The starting design is an antibody Fv that sits on an arginine-rich face of its target, an HTH hxlR-type domain-containing protein. The light chain loops lie mainly along a target helix, while the heavy chain reaches a neighbouring helix and the loops beside it.

Target sequence: MDEPKDIQPKVEKSFELIGKKWTGLIIYVLMSGPKRFSELNESIPALSRRLLTERIKELEDHGIVVRNVIPDRPIRSEYSLTQKGTELGKILGPISQWAESWVQD

Starting design: VH: EVQLVQSGAEVKKPGASVKVSCKASGYTFTSYVMHWVRQAPGQGLEWIGGIFTRSGRTVYRRKFQGRVTMTADTSTSTVYMELSSLRSEDTAVYYCARENDDGAFDVWGQGTLVTVSS VL: DVQVTQSPSSLSASVGDRVTITCRSSQSEHPEPLIEFLSWYLHKPGKAPQLLIYEASNRASGVPDRFSGSGSGTDFTLTISSLQPEDFATYYCMQSLDYPFTFGQGTKVEIK

Modelled complex:
């Protein structure tokens, strides 16, 4: 592991994004596949629908999440990770093993 | 055809409980959140709460917390709402409604009249 | 709790009239998401409510073109361009962005 250097602006921006409450958890949930808005809401019950909407729009603006409209009856929409989002999610995924070992019930 | 069919009218005394059923057909039951809405005589529509049919997780309006229980039976595609400690103010038509992906209630049951009288 | 307030509470109109009903949200801070969760319903006594408009402006399946919705932020409008005999009913807006979900008080449209 490399010795820490000065904080690069791009690294700082990355932590500004993922350091917001709920953002990392939304990405984590989407690692298991595409989700409808109601499924995200169900998976993260403490996250208000208002705040979920705001976080999802931010993640879309950053190219991490994409909304897919499925031509179905009725028309359905779902959210999924982009390639950029999947790469970020792989960095976050190991949190589950760390949490199992270190986080108290 | 997407349908929600509710159980029949009920007459109850104050202090009793009522359990209303809502059977869904024509769609994937676990893909949609189910809600209960009531209308008392001369009043508007009032949201009671909702249930995520896959997980059974519920959200209730605060005034009903402690008196309402919503459950889902995925094997019969049926949602139930039980309201306890009934009062005359609970006399209303009770509707189940399906929430679509856009947060709107696109399918409604026919309504169940619950009358609470001594 | 977020309240949505309708205006007027009732109105009298004739067949062929243009009717406008407004719905205003009490939540003015960061109101932009509400447009995605604002819906309109028609309700007649003895019948189930019927979805008319979702996402503030989209007509539900089978709803006639005379019904339209508009608005953003905190202010929303349902318009019936030419009132028909079957349109005499009570109309409700609902917000489903914030728990608890809340309906407006209703607007009763009566025949003149």
């Amino acid at each position: 592991m490399d010795e820490p250097k000065d904080i690069q602006p791009k690294v700082e921006k990355s932590f500004e994004l993922i350091g917001k409450k709920w953002t990392g958890l939304i990405i984590y949930v989407l690692m298991s596949g595409p989700k409808r808005f109601s499924e995200l809401n169900e998976s993260i019950p403490a996250l208000s629908r208002r705040l979920l909407t705001e976080r999802i729009k931010e993640l879309e603006d950053h190219g991490i999440v994409v909304r897919n409209v499925i031509p179905d009856r009725p028309i359905r929409s779902e959210y999924s990770l982009t390639q950029k989002g999947t790469e970020l999610g792989k960095i976050l995924g190991p949190i589950s093993q760390w949490a199992e070992s270190w986080v108290q019930d | 055809e997407v349908q929600l069919v509710q159980s029949g009218a009920e007459v109850k005394k104050p202090g009793a409980s009522v359990k209303v059923s809502c059977k869904a057909s024509g769609y994937t039951f676990t893909s949609y959140v189910m809600h209960w809405v009531r209308q008392a005589p001369g009043q508007g529509l009032e949201w009671i709460g909702g249930i995520f049919t896959r997980s059974g997780r519920t959200v209730y309006r605060r005034k009903f917390q402690g008196r309402v229980t919503m459950t889902a039976d995925t094997s019969t595609s049926t949602v139930y709402m039980e309201l306890s400690s009934l009062r005359s103010e609970d006399t209303a038509v009770y509707y189940c409604a399906r929430e679509n992906d856009d947060g709107a209630f696109d399918v409604w049951g026919q309504g169940t009249l619950v009358t609470v009288s001594s | 709790d977020v309240q949505v307030t309708q205006s007027p509470s009732s109105l009298s109109a004739s067949v062929g009239d243009r009717v406008t009903i407004t719905c205003r949200s009490s939540q003015s801070e960061h109101p932009e998401p509400l447009i995605e969760f604002l819906s309109w319903y028609l309700h007649k006594p003895g019948k189930a409510p019927q979805l008319l408009i979702y996402e503030a402006s989209n007509r539900a399946s089978g709803v006639p073109d005379r019904f339209s919705g508009s608005g953003s932020g905190t202010d929303f409008t349902l318009t019936i361009s030419s009132l028909q005999p079957e349109d005499f009913a009570t109309y409700y807006c609902m917000q489903s962005l914030d728990y608890p979900f809340t309906f407006g008080q209703g607007t009763k449209v009566e025949i003149k």

Every verdict on binding here comes from evaluating the interface of a predicted structure, so neither structures nor outcomes are measured. Binder residues carry H: or L: for the heavy or light chain and are numbered sequentially along each; target residues have no prefix.

At the start, CDR-L3 gathers around Arg49 and Arg50, and L:Phe37 rests against the target's own Phe37. Salt bridges link H:Glu99 to Arg49, H:Asp101 to Arg36, H:Arg54 to Glu39, L:Glu36 to Lys57 and L:Asp98 to Arg50. Each design below is compared with the working design, the best one up to that point.

## Design 1: L:F37G

With L:F37G, the modelled interface deteriorates sharply. Glycine removes the CDR-L1 ring that lies against target Phe37, and the binder can no longer be placed reliably. The aromatic pairing probably anchors the loop, though glycine's flexibility may also matter. Phenylalanine stays.

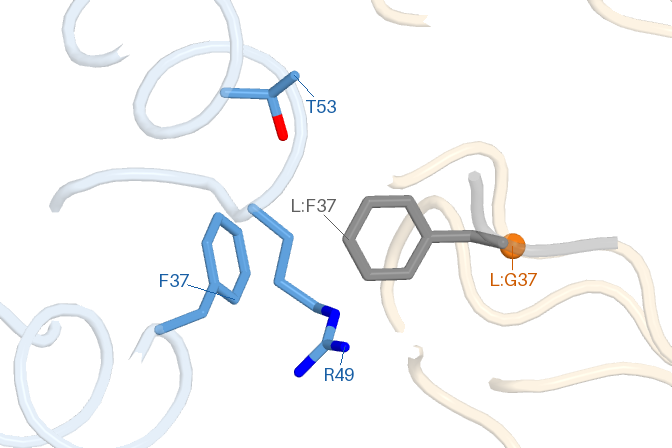
L:F37G beside target Phe37, Arg49 and Thr53, with the old side chain in gray, the new residue in orange and the target's residues in blue. Dashes in these pictures mark polar contacts in a single prediction; only those that persist from model to model count as bonds in the text.

## Design 2: H:S31D

H:S31D comes out ahead in the prediction and enters the working design. This CDR-H1 serine offers only a backbone hydrogen bond to Arg36. Aspartate presses against Arg36 and forms salt bridges with it and Arg76, an attraction that seems to outweigh the like charge of nearby Glu39. Other contacts appear too, including a salt bridge between L:Glu55 and Arg67.

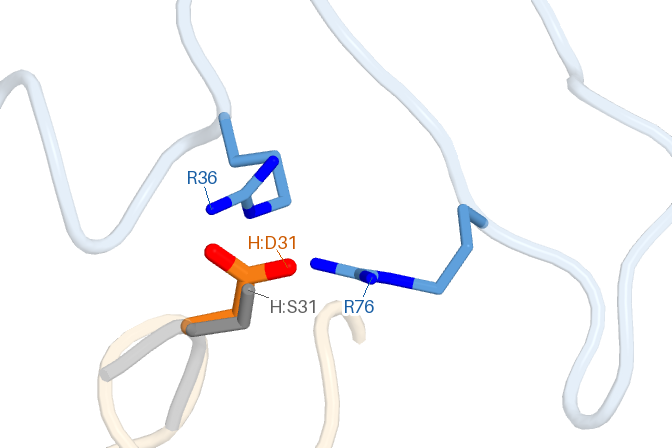
H:S31D with target Arg36 and Arg76.

## Design 3: L:F101P

Computed binding goes down steeply with L:F101P, so it is dropped. The CDR-L3 phenylalanine lies against Arg49, whereas the proline variant has no dependable pose. Proline both removes the aromatic surface and constrains the backbone, and either could be responsible.

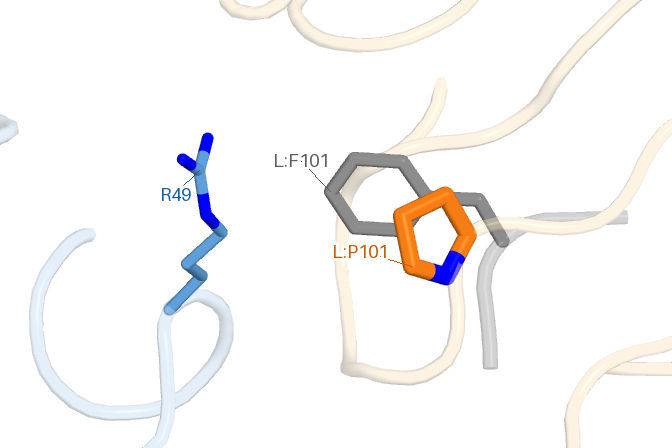
L:F101P next to target Arg49.

## Design 4: L:L97F

L:L97F falls far behind in the prediction. Leucine, also in CDR-L3, nestles against Arg50; with phenylalanine, the binder's placement becomes uncertain. Both are hydrophobic, which suggests that the larger, stiffer ring does not fit. The working design keeps leucine.

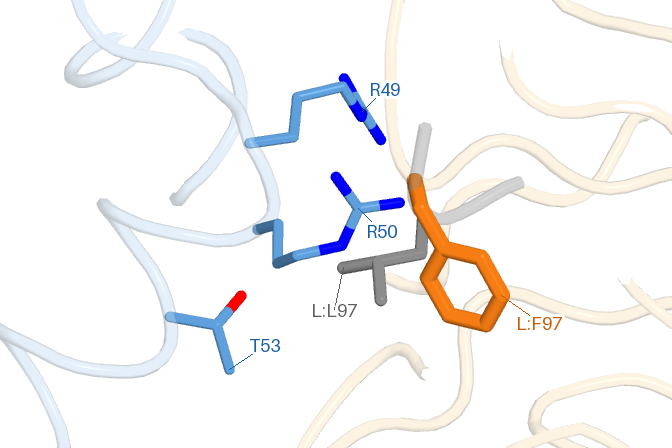
L:L97F among target Arg49, Arg50 and Thr53.

## Design 5: L:Y99Q

L:Y99Q leaves computed binding about level. Tyrosine leans on Arg49 from CDR-L3, while glutamine finds no lasting partner. L:Leu97 picks up contact with Arg49, perhaps making up the difference. The replacement is not carried forward.

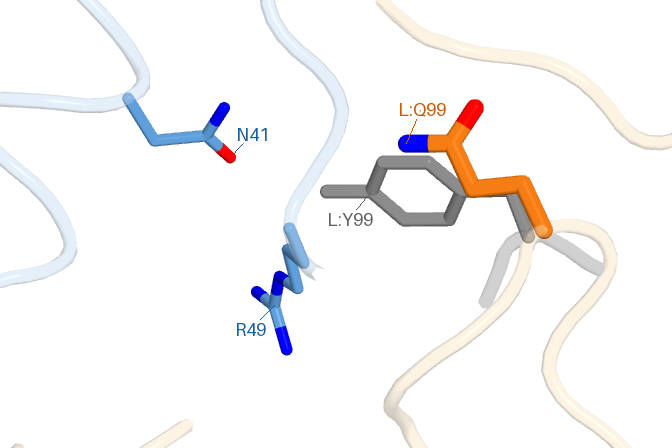
L:Y99Q with target Asn41 and Arg49.

## Design 6: L:L97R

L:L97R is predicted to diminish binding greatly and is set aside. Leucine's fit against Arg50 gives way to a complex with no clear arrangement. A positive charge near Arg49 and Arg50 is likely unwelcome, but neutral phenylalanine also fares badly, so size and shape may be the shared problem.

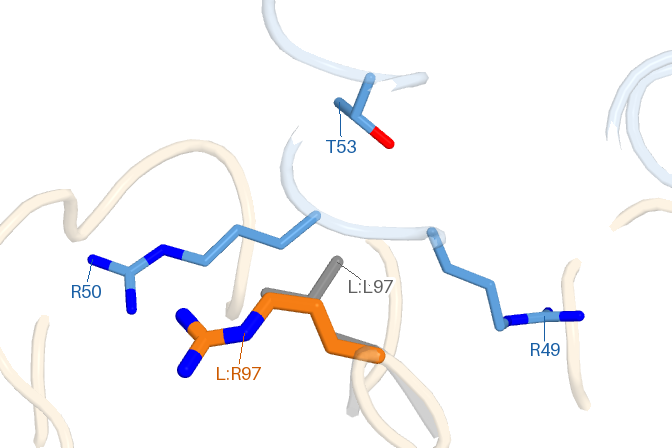
L:L97R near target Arg49, Arg50 and Thr53.

## Design 7: L:P33L

The modelled interface improves with L:P33L, which joins the working design. Proline in CDR-L1 touches Thr53, and leucine extends that contact along the helix to Glu54. L:Asp98 also settles against Arg50. The longer nonpolar side chain plausibly covers more of the helix, and releasing proline's constraint may help the loop adjust.

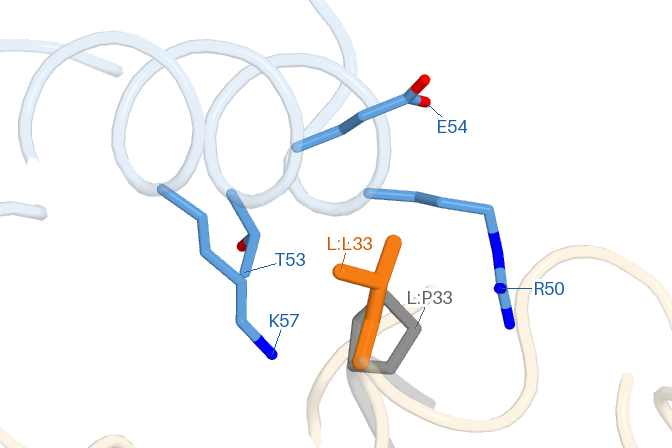
L:P33L alongside target Arg50, Thr53, Glu54 and Lys57.

## Design 8: H:R57V

H:R57V comes out behind in the prediction, so arginine remains. From CDR-H2, it rests on Pro45 in a target loop; valine makes no consistent contact, probably because it is too short. The salt bridge from H:Asp31 to Arg76 also disappears.

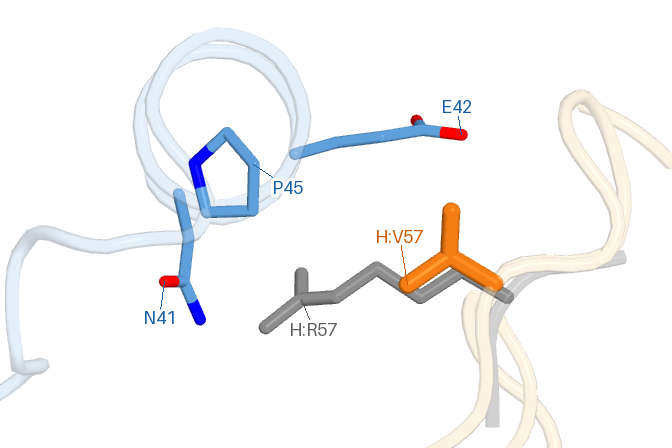
H:R57V with target Asn41, Glu42 and Pro45.

## Design 9: H:D31H

With H:D31H, computed binding is essentially unchanged. Histidine keeps the backbone hydrogen bond to Arg36 but gives up aspartate's packing there and its salt bridges to Arg36 and Arg76. Meanwhile, H:Tyr32 comes to lie against Arg36, and the positive H:Arg54 is no longer close to it. These shifts may compensate, so a negative charge does not look essential here. Aspartate is retained.

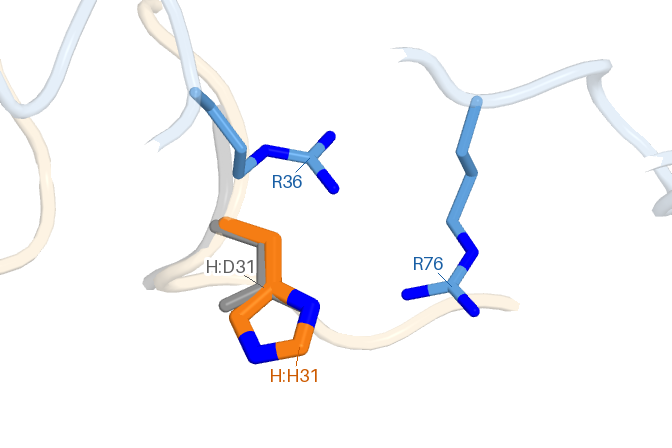
H:D31H beside target Arg36 and Arg76.

## Design 10: L:S96D

L:S96D sends computed binding far down and is discarded. The new CDR-L3 aspartate preserves serine's backbone hydrogen bond to Arg49 and adds a salt bridge to it. L:Leu97 gains a backbone hydrogen bond with Arg50, while L:Leu33 loses touch with Thr53. These contacts do not explain so large a drop, a reminder that an extra salt bridge guarantees nothing.

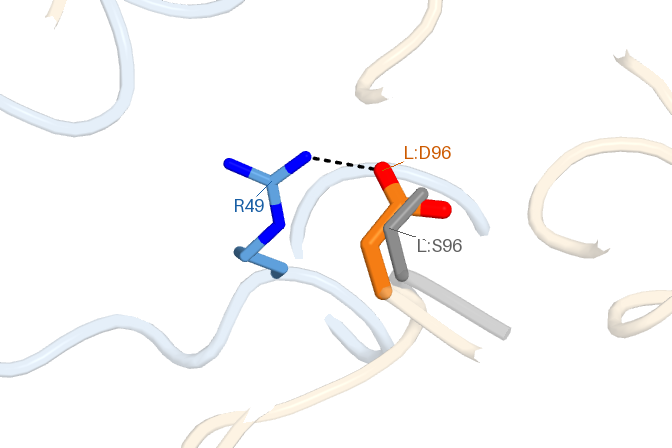
L:S96D next to target Arg49.

## Design 11: H:D102F

H:D102F is predicted to boost binding and is carried forward. In the working design, this CDR-H3 aspartate pairs with Arg67. Phenylalanine instead spreads across Arg67, Val69, Ile75, Arg76 and Ser77, on the target's strands and their connecting loop. Valine, isoleucine and the arginine stems offer nonpolar surface. Covering it apparently outweighs losing both the original salt bridge and the one between H:Asp31 and Arg76.

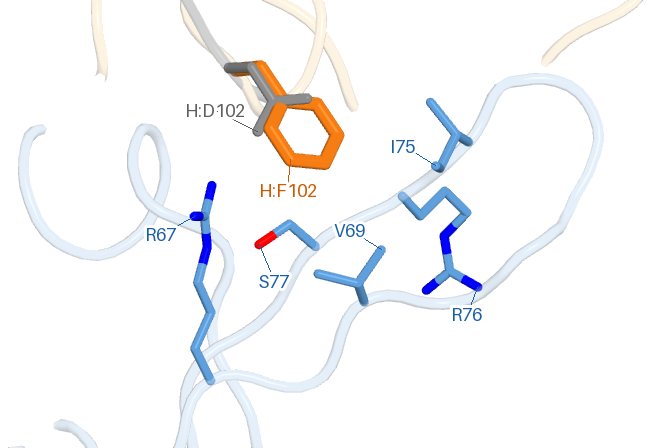
H:D102F with target Arg67, Val69, Ile75, Arg76 and Ser77.

## Design 12: L:E29R

L:E29R roughly ties in the prediction, and glutamate stays. Either residue hydrogen-bonds to Arg50 through the CDR-L1 backbone, which probably explains why reversing the side chain's charge matters so little.

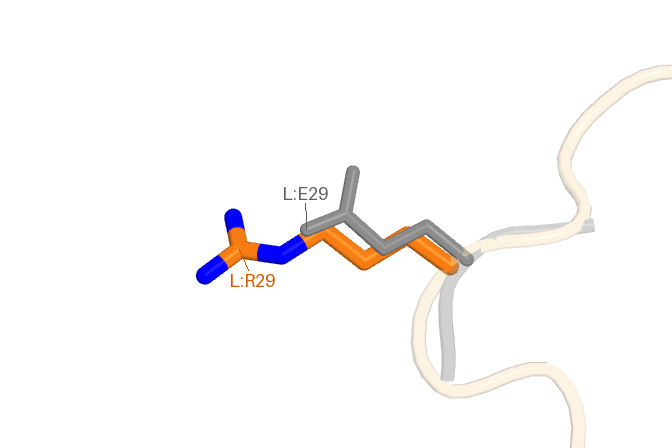
L:E29R, with no target residue near enough to be drawn.

## Design 13: L:E36G

Computed binding holds steady with L:E36G. The CDR-L1 salt bridge to Lys57 vanishes, and glycine supplies no stable contact in its place. That charge pair seems to contribute little, as is common where water can compete. The working design is unchanged.

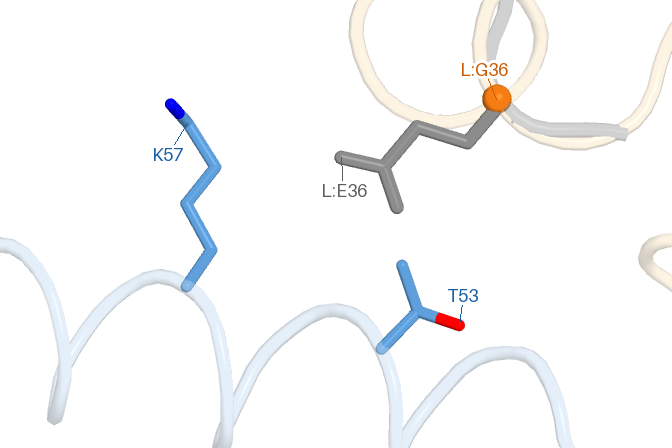
L:E36G near target Thr53 and Lys57.

## Design 14: H:D101E

The modelled interface deteriorates severely with H:D101E, so aspartate is kept. Both acids reach from CDR-H3 to Arg36, Arg76 and Ser77, forming a salt bridge with Arg36 and a hydrogen bond to the Ser77 backbone. The visible loss is next door, where H:Phe102 parts from Arg76. Glutamate's extra carbon may displace the loop, though the contacts hardly account for the size of the effect.

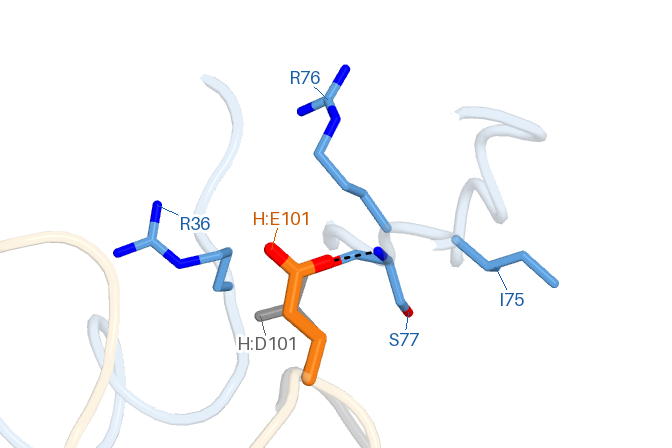
H:D101E among target Arg36, Ile75, Arg76 and Ser77.

## Design 15: L:D98E

L:D98E makes no appreciable difference to predicted binding and is not adopted. Either acid lies against Arg50 and forms a salt bridge with it, so this CDR-L3 position appears to have room for the extra length.

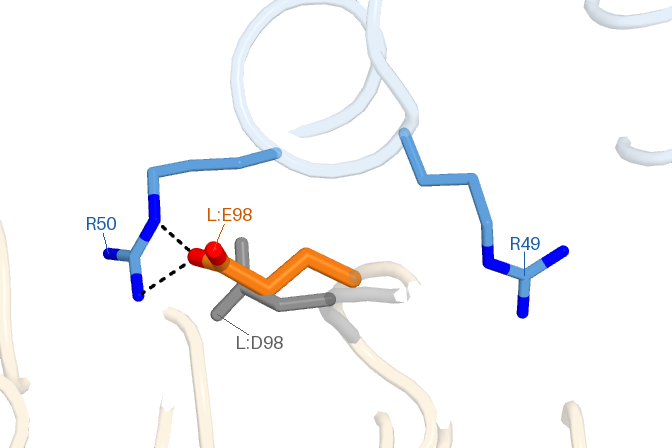
L:D98E with target Arg49 and Arg50.

## The final design

The best design combines H:S31D + L:P33L + H:D102F and comes out far ahead of the start in the prediction, with a confidently modelled interface.

Final design: VH: EVQLVQSGAEVKKPGASVKVSCKASGYTFTDYVMHWVRQAPGQGLEWIGGIFTRSGRTVYRRKFQGRVTMTADTSTSTVYMELSSLRSEDTAVYYCARENDFGAFDVWGQGTLVTVSS VL: DVQVTQSPSSLSASVGDRVTITCRSSQSEHPELLIEFLSWYLHKPGKAPQLLIYEASNRASGVPDRFSGSGSGTDFTLTISSLQPEDFATYYCMQSLDYPFTFGQGTKVEIK

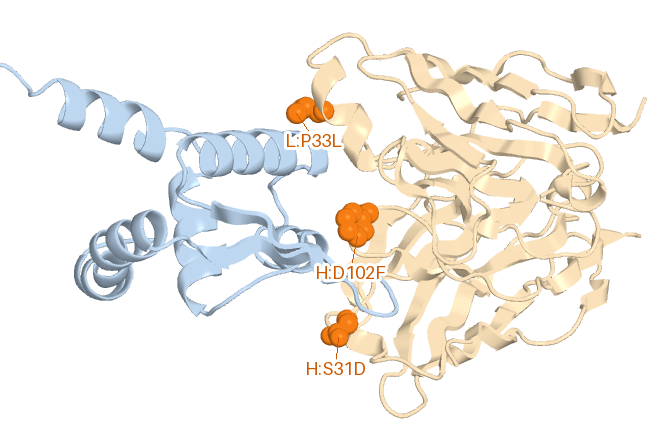
The whole final complex, with the target in pale blue, the binder in pale orange and the side chains that differ from the start as orange spheres.

## What this target wants

The predictions favor well-fitted nonpolar side chains, even on this positively charged face. On the light chain, that means aromatic rings at L:Phe37 and L:Phe101 against target Phe37 and Arg49, L:Leu97 against Arg50, and L:Leu33 along the helix near Glu54. On the heavy chain, they favor the ring of H:Phe102 over the Val69 and Ile75 patch, and the long reach of H:Arg57 toward Pro45.

Acids are favored selectively. Near Arg36, the models prefer the short H:Asp101 to glutamate, and H:Asp31 to serine, although histidine serves about as well at the latter position. L:Glu29, L:Glu36, L:Asp98 and L:Tyr99 each tolerate the one replacement tried.

The predictions argue against removing the rings of L:Phe37 or L:Phe101, enlarging L:Leu97, shortening H:Arg57, lengthening H:Asp101, or turning L:Ser96 into aspartate simply because an arginine is nearby.